The target is a bacterial cupin domain-containing protein.

Target sequence: MSAGLYVLSAGRPDSQSPHRQDEMYFVVRGRARMRVGEEEQPVLAGSVIFVEAGVEHQFRDIEQDLEVLVFFAPAES

Starting nanobody, numbered sequentially along the chain: QVQLQESGGGLVQPGGSLRLSCAASGSDSDIPIMGWYRQPPGKQREWVATILIDGNPFYADSVKGRFAISRDNAKNTVYLQMNDLKPEDTAVYYCNAASERRMSWGQGTQVTVSS

Predicted complex (target, then binder):
Amino acid sequence: MSAGLYVLSAGRPDSQSPHRQDEMYFVVRGRARMRVGEEEQPVLAGSVIFVEAGVEHQFRDIEQDLEVLVFFAPAES
Amino acid sequence: QVQLQESGGGLVQPGGSLRLSCAASGSDSDIPIMGWYRQPPGKQREWVATILIDGNPFYADSVKGRFAISRDNAKNTVYLQMNDLKPEDTAVYYCNAASERRMSWGQGTQVTVSS
């Protein structure tokens, strides 16, 4: 499993790019909404979001600067 | 598929300590994210603490400095050490485990902080 820290400023759009791997997000800090495919839900510190490979996703309406950890699915093992 | 069993809840006086445990079973692989949430009486469930498989912990501001999360990967068990407990910490505490595609929740253990 690989992981990265992703920081998004309030009032700025998240760039979107579907990945070839499944993703899991853990929100360390902040408040926003998260769109995954056609569904949208609020997110805040402690939120866990799963995104299936190839699914379009975007953090939206960022009210407080986000710090999120992104985990990509490891190679099949 | 992951099953979670919490233990360690109870009644404690303000300023006291409790240690919660949560054992995970039914997973074929290591669980990347384990954590604790709580639901105070009449309120929404709120995040308390999370620990990653490498031992890196994260805490809600309301418990930082008082609570410590840890895990034993050999036992697939997560612990929450709660110190300097306050009446507002009264809640049902739920263990949570997140893997690639699934979130699992325990049944909850009651913590009551009362003089």
């Amino acid at each position: 499993m690989s992981a990265g820290l992703y920081v998004l400023s309030a009032g700025r759009p998240d760039s979107q790019s579907p990945h070839r791997q499944d993703e899991m997000y853990f929100v360390v800090r902040g408040r926003a909404r998260m769109r995954v495919g056609e569904e949208e839900q609020p997110v805040l510190a402690g939120s866990v979001i799963f995104v299936e490979a190839g699914v379009e996703h975007q953090f939206r309406d960022i009210e407080q600067d986000l710090e999120v950890l992104v985990f990509f699915a490891p190679a099949e093992s | 598929q992951v099953q979670l069993q919490e233990s360690g809840g109870g009644l404690v006086q303000p300023g006291g300590s409790l240690r919660l445990s949560c054992a995970a079973s039914g997973s074929d692989s290591d669980i990347p994210i384990m954590g604790w949430y709580r639901q105070p009486p009449g309120k929404q469930r709120e995040w308390v603490a999370t620990i990653l498989i490498d031992g890196n912990p994260f805490y809600a501001d309301s418990v930082k400095g008082r609570f410590a999360i840890s895990r034993d990967n050999a036992k697939n068990t997560v612990y929450l050490q709660m110190n300097d407990l306050k009446p507002e910490d009264t809640a049902v505490y739920y263990c949570n485990a997140a893997s690639e595609r699934r979130m699992s929740w325990g049944q909850g253990t009651q913590v009551t902080v009362s003089s």

The structures are models, and every gain, loss or tie in binding is calculated rather than measured.

## Variant 1

What happens with p.Glu100Met and p.Met103Gln in the binder's CDR3, where Glu100 grazes target Phe50 and Pro74, and Met103 rests on target Val48 and Phe50? Computed binding goes up, and this becomes the running best. Met100 settles against target Asp22, Glu23, Met24, Phe71, Phe72 and Ala73, while Gln103 keeps the old contacts. A flexible, uncharged chain probably suits this partly acidic, partly oily patch, though neither mutation is tested alone.

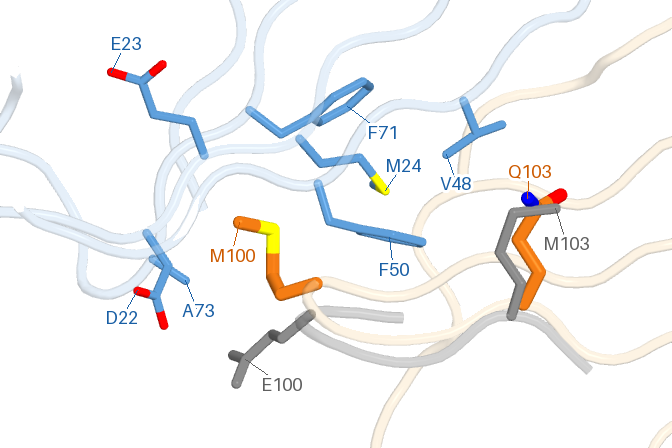
Mutations p.Glu100Met and p.Met103Gln near target Met24, Phe50 and Phe71, with old side chains gray, new ones orange and target residues blue. These views use one predicted model apiece and draw its polar contacts as dashes; the text follows the consensus of the predictions, so the two can differ.

## Variant 2

Binder Phe58 in CDR2 touches target Val28 and Leu69, and Gln103 touches target Val48 and Phe50. How do p.Phe58Tyr and p.Gln103Val fare? They are predicted to weaken binding. Tyr58 keeps both partners, but the shorter Val103 loses Val48, which may explain the drop.

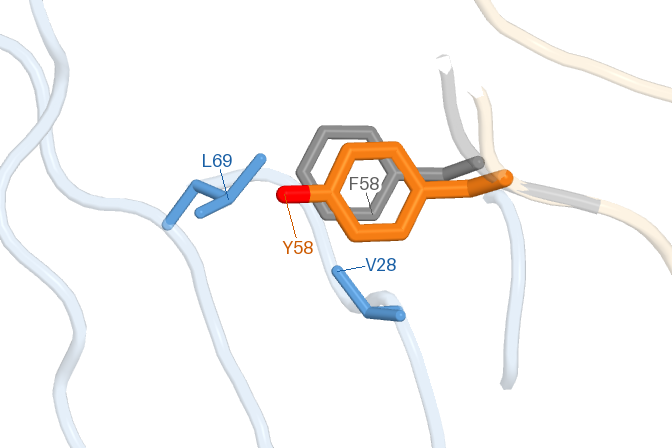
Mutation p.Phe58Tyr beside target Val28 and Leu69.

## Variant 3

What follows from p.Ile33Tyr and p.Ser99Trp, given that CDR1's Ile33 meets target Met24 and Phe71, and Ser99 only brushes target Met24 and Phe50? Computed binding falls sharply. The binder cannot be placed reliably, perhaps because two large rings crowd the interface.

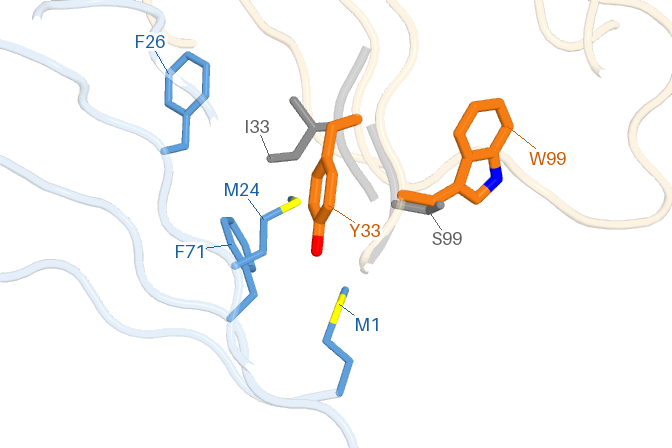
Mutations p.Ile33Tyr and p.Ser99Trp with target Met24, Phe26 and Phe71.

## Variant 4

Binder Met100 spans the target patch from Asp22 to Ala73, and Gln103 covers target Val48 and Phe50. What do p.Met100Arg and p.Gln103Val do? The pair is far inferior by the score. No dependable bound arrangement emerges, so there are no contacts to explain the loss.

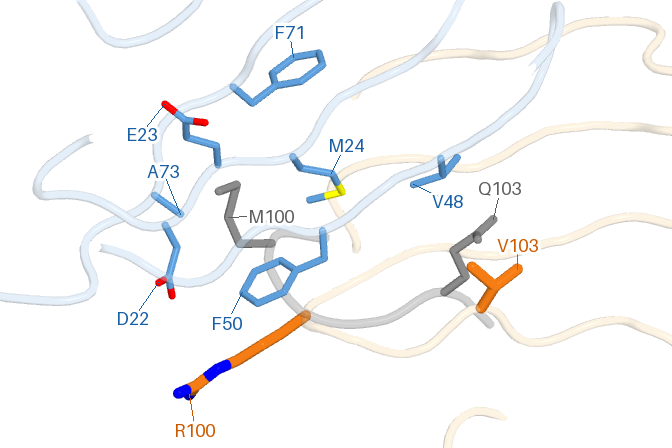
Mutations p.Met100Arg and p.Gln103Val with target Asp22, Met24, Val48 and Phe50.

## Variant 5

Do p.Leu52Ile and p.Ala98Gly matter, when CDR2's Leu52 contacts target Leu69 and Phe71, and CDR3's Ala98 skims target Met24 and Val48? Computed binding is about unchanged, and the running best stays. Ile52 loses Leu69, but binder Pro32 gains target Phe71 and Ile33 gains target Phe26, possibly compensating.

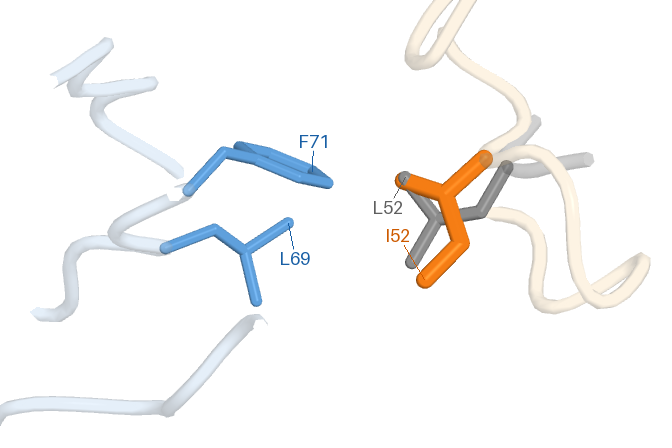
Mutation p.Leu52Ile beside target Leu69 and Phe71.

## Variant 6

Binder Ile33 leans on target Met24 and Phe71, while Arg102 hardly reaches target Phe50. What comes of p.Ile33Phe with p.Arg102Asp? This variant is expected to reduce affinity. Phe33 adds target Phe26, but Asp102 has no lasting partner, and binder Pro32 and Gln103 lose target Met1 and Phe50, respectively. The ring or the charge reversal may unsettle its neighbors.

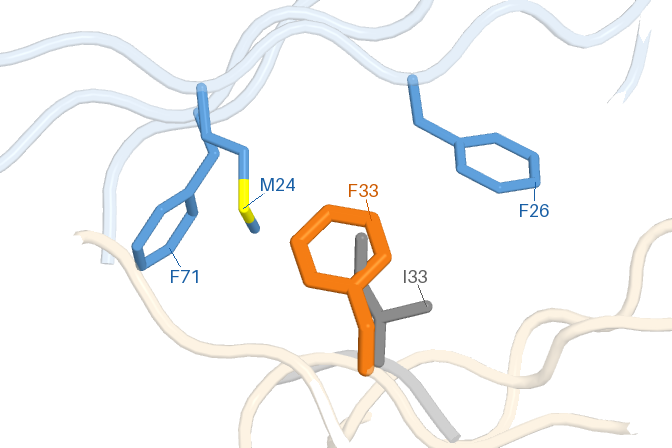
Mutation p.Ile33Phe among target Met24, Phe26 and Phe71.

## Variant 7

What about p.Ile33Leu and p.Ser99Thr, with Ile33 against target Met24 and Phe71, and Ser99 just within reach of target Met24 and Phe50? They are predicted to strengthen binding, and both enter the running best. Leu33 adds target Phe26, binder Pro32 gains Met24 and Phe71, and Thr99 stays peripheral. Leucine's shape may fit this hydrophobic cluster better, although threonine could contribute.

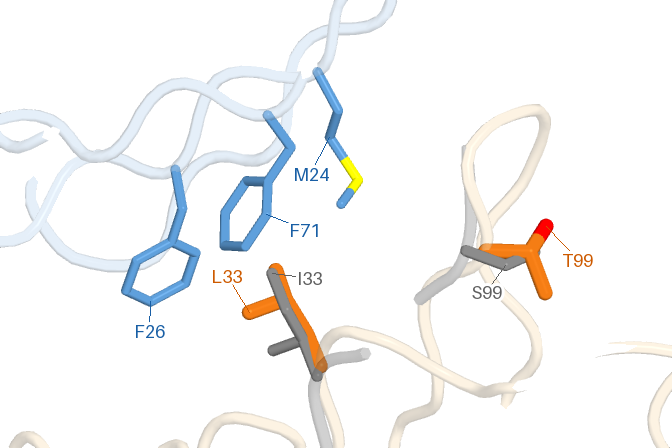
Mutations p.Ile33Leu and p.Ser99Thr with target Met24, Phe26 and Phe71.

## Variant 8

Binder Pro32 now contacts target Met1, Met24 and Phe71, and Leu52 contacts target Leu69 and Phe71. How does the interface take p.Pro32Gly and p.Leu52Trp? Computed binding goes down. Trp52 adds target Ala3, but Gly32 retains only a faint touch on Met1. Losing proline's surface and stiffness plausibly outweighs the addition.

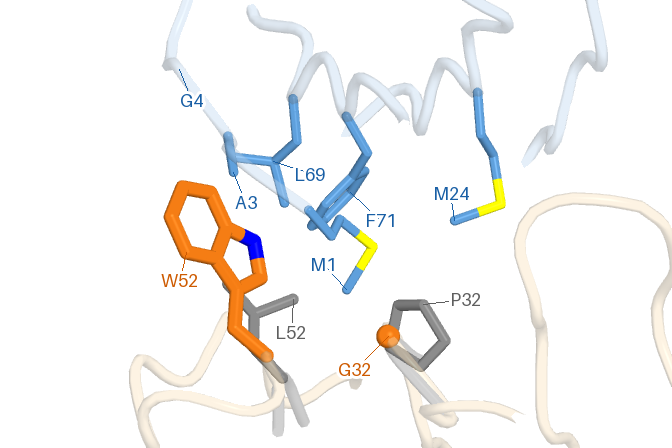
Mutations p.Pro32Gly and p.Leu52Trp near target Met1, Ala3, Leu69 and Phe71.

## Variant 9

What results from p.Thr50Ala and p.Gln103Trp, where CDR2's Thr50 meets target Phe26, and Gln103 meets target Val48 and Phe50? The variant is inferior by the score. Both replacements keep those partners, yet binder Pro32 and Leu33 lose target Met24, suggesting a shift in how the binder sits.

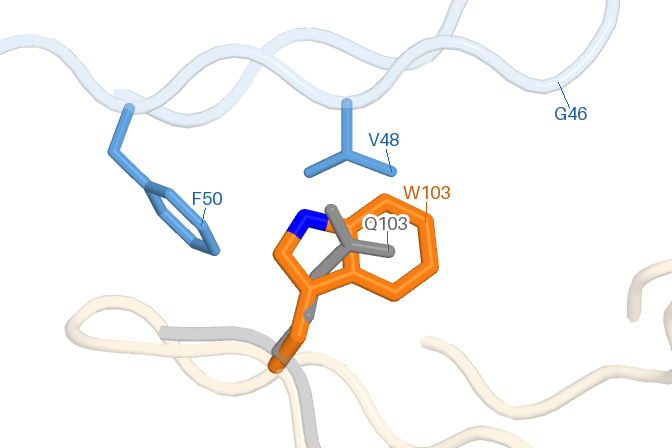
Mutation p.Gln103Trp beside target Gly46, Val48 and Phe50.

## Variant 10

Binder Ala98 skims target Met24 and Val48, while Met100 now touches target Met1, Glu23, Met24, Phe71, Phe72 and Ala73. What do p.Ala98Val and p.Met100Arg bring? Predicted affinity holds roughly level, so neither is kept. Val98 nestles against target Met24, Val48 and Phe50, whereas Arg100 retains only Met1 and Ala73. Gain and loss may cancel, and arginine alone seems insufficient to explain variant 4.

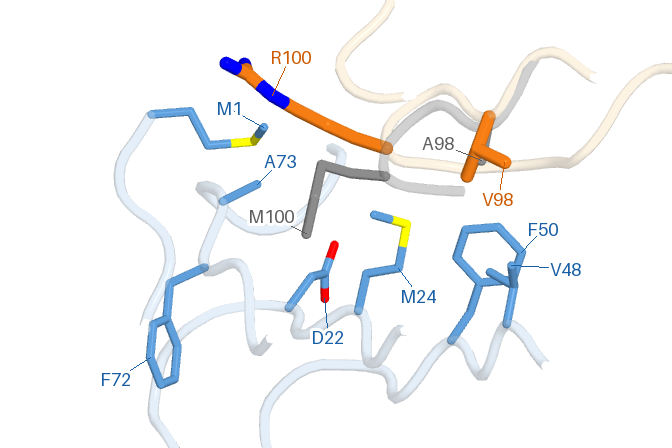
Mutations p.Ala98Val and p.Met100Arg near target Met24, Val48, Phe50 and Ala73.

## Variant 11

How do p.Pro32Tyr and p.Leu33Ile compare, when Pro32 touches target Met1, Met24 and Phe71, and Leu33 touches target Met24, Phe26 and Phe71? The score is essentially tied, leaving the running best in place. Tyr32 gives up Met24, but Ile33 keeps all its partners, so the hydrophobic cover probably changes little.

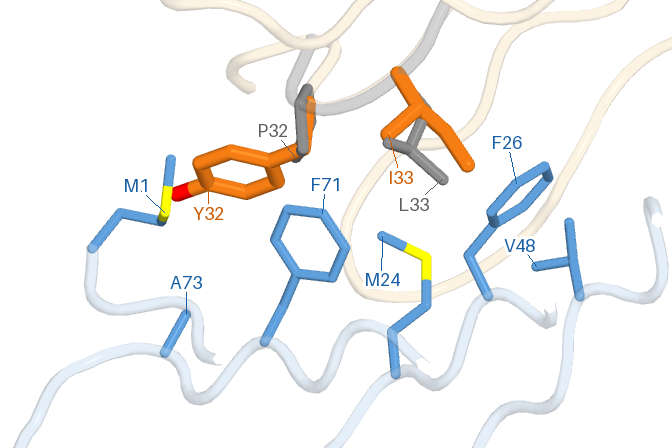
Mutations p.Pro32Tyr and p.Leu33Ile near target Met1, Met24, Phe26 and Phe71.

## Variant 12

With binder Pro32 and Leu33 sharing target Met24 and Phe71, what is the effect of p.Pro32Phe and p.Leu33Ala? They are expected to reduce affinity. Phe32 preserves proline's contacts, but Ala33 makes no stable ones. Its methyl group is probably too short to reach the cluster.

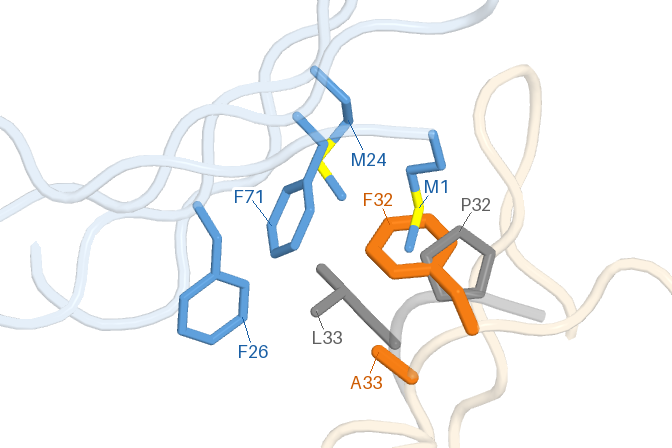
Mutations p.Pro32Phe and p.Leu33Ala near target Met24, Phe26 and Phe71.

## Variant 13

Binder Leu52 lies against target Leu69 and Phe71, and Ala98 lightly meets target Met24 and Val48. Where do p.Leu52Met and p.Ala98Val lead? Computed binding goes up, giving a new running best. Met52 keeps both partners, Val98 engages target Met24, Val48 and Phe50, and framework Trp47 gains target Val28, though binder Pro32 loses Met24. Valine likely fills spare hydrophobic space, but methionine's share is unresolved.

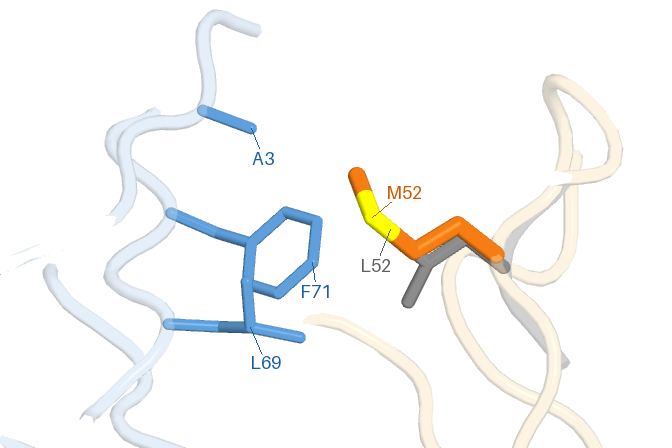
Mutation p.Leu52Met near target Ala3, Leu69 and Phe71.

## Variant 14

What happens under p.Pro32Trp and p.Gln103Trp, with Pro32 on target Met1 and Phe71, and Gln103 on target Val48 and Phe50? Binding is predicted to weaken greatly. Trp32 adds target Met24 and Phe72, but binder Met100 loses Met1, Phe71 and Phe72, and Trp103 loses Phe50. The bulky Trp32 may compete with Met100 for the same surface.

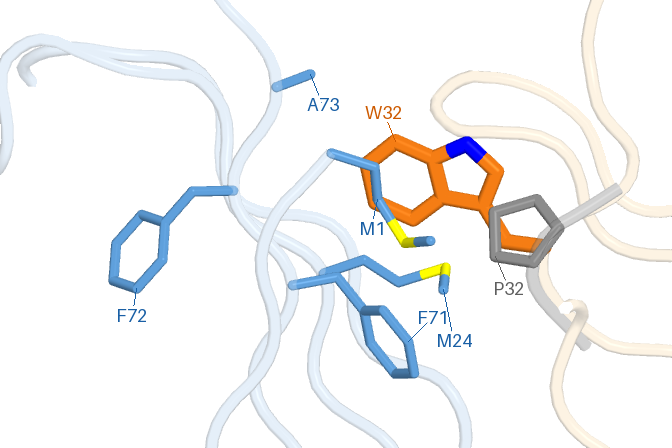
Mutation p.Pro32Trp near target Met1, Met24, Phe71 and Phe72.

## Variant 15

Binder Phe58 covers target Val28 and Leu69, while Thr99 grazes target Met24 and Phe50. How do p.Phe58Tyr and p.Thr99Tyr perform? Computed binding goes down. Tyr58 keeps its partners, and Tyr99 finds no consistent one. Binder Arg101 gains a hydrogen bond to the backbone of target Glu23, but Val98 loses target Val48 and Met100 loses target Met1, suggesting that CDR3 rearranges.

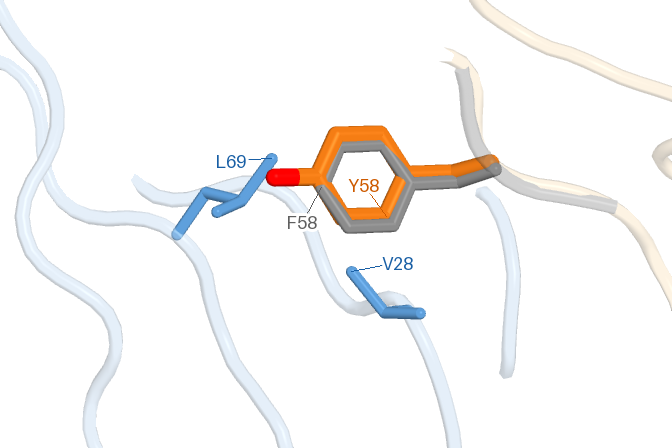
Mutation p.Phe58Tyr beside target Val28 and Leu69.

## Variant 16

What do p.Leu33Ser and p.Thr50Ser do, given that both old residues touch target Phe26, and Leu33 also touches target Met24 and Phe71? The result is far inferior by the score. Modelling finds no trustworthy placement, and small polar serines probably cover this oily surface poorly.

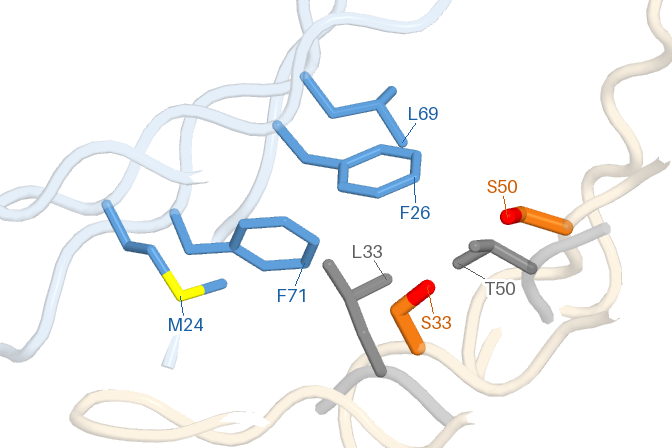
Mutations p.Leu33Ser and p.Thr50Ser with target Met24, Phe26 and Phe71.

## Variant 17

Binder Met100 occupies the patch around target Met24 and Phe71, and Gln103 lies across target Val48 and Phe50. What follows p.Met100Asn and p.Gln103Gly? They are expected to reduce affinity substantially. Asn100 merely brushes Phe50, and Gly103 holds no regular contact. Shortening both side chains likely removes much of CDR3's grip.

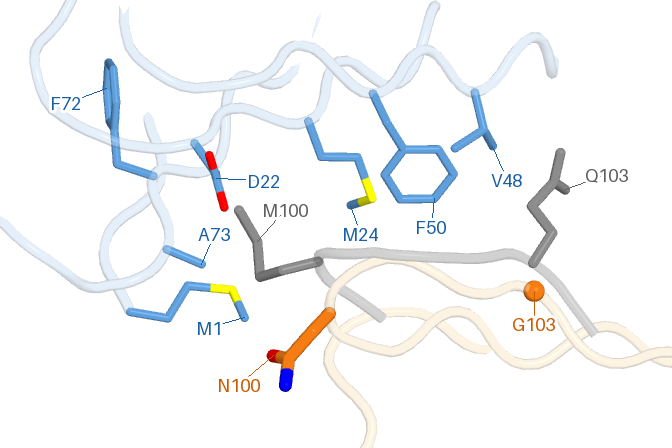
Mutations p.Met100Asn and p.Gln103Gly near target Met24, Val48, Phe50 and Ala73.

## Variant 18

How do p.Leu33Val and p.Arg101His fare, when Leu33 meets target Met24, Phe26 and Phe71, and Arg101 only skirts target Asp22 and Phe50? Computed binding drops steeply. His101 forms a hydrogen bond to Asp22, but Val33 keeps only Phe71, which binder Pro32 loses. The new bond apparently cannot repay the lost hydrophobic contact.

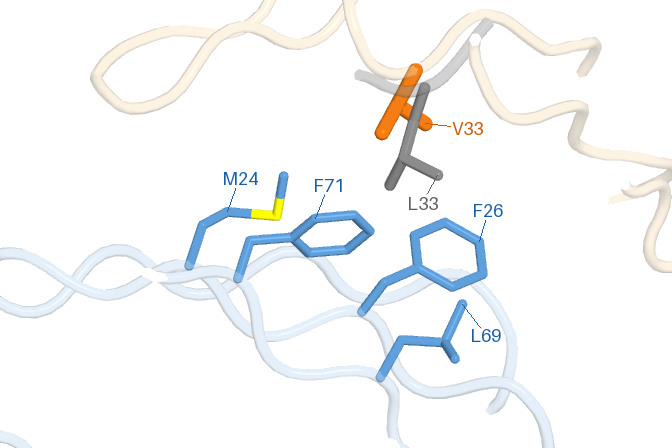
Mutation p.Leu33Val near target Met24, Phe26 and Phe71.

## What the predictions favor

Variant 13 is the overall best, carrying p.Ile33Leu, p.Leu52Met, p.Ala98Val, p.Ser99Thr, p.Glu100Met and p.Met103Gln. It is far superior to the start by the score, and its modelled interface is moderately confident.

Final sequence: QVQLQESGGGLVQPGGSLRLSCAASGSDSDIPLMGWYRQPPGKQREWVATIMIDGNPFYADSVKGRFAISRDNAKNTVYLQMNDLKPEDTAVYYCNAVTMRRQSWGQGTQVTVSS

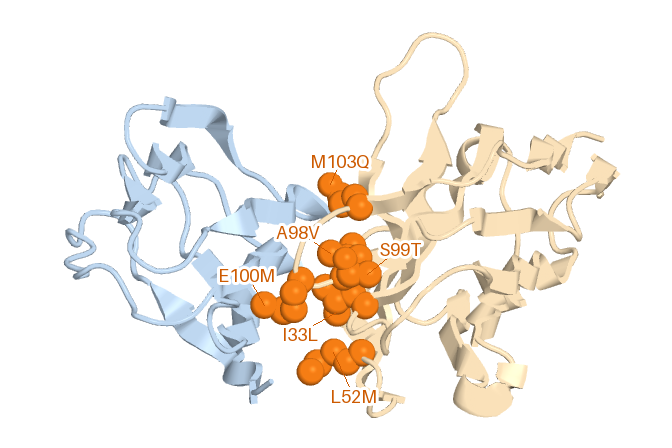
The final complex, with the target pale blue, the binder pale orange and side chains that differ from the start as orange spheres.

The predictions favor medium-sized hydrophobic side chains over the target's strands. That means leucine or isoleucine at binder position 33 for target Met24, Phe26 and Phe71, methionine or leucine at 52 for target Leu69 and Phe71, and valine at 98 for target Met24, Val48 and Phe50. Methionine at 100 reaches broadly around target Phe71, while glutamine at 103 spans target Val48 and Phe50.

Binder Pro32, Trp47, Thr50 and Phe58 complete the nonpolar cover. In the framework, Tyr37 hydrogen-bonds to the backbone of target Gly46, and Asp61 forms a salt bridge with target Arg29, although neither is varied.

Because mutations come in pairs, individual preferences remain inferences. The predictions argue against small or aromatic residues at binder position 33, large rings at 99, glycine or tryptophan at 32, tyrosine at 58, tryptophan at 103, and shortening 100 and 103 together.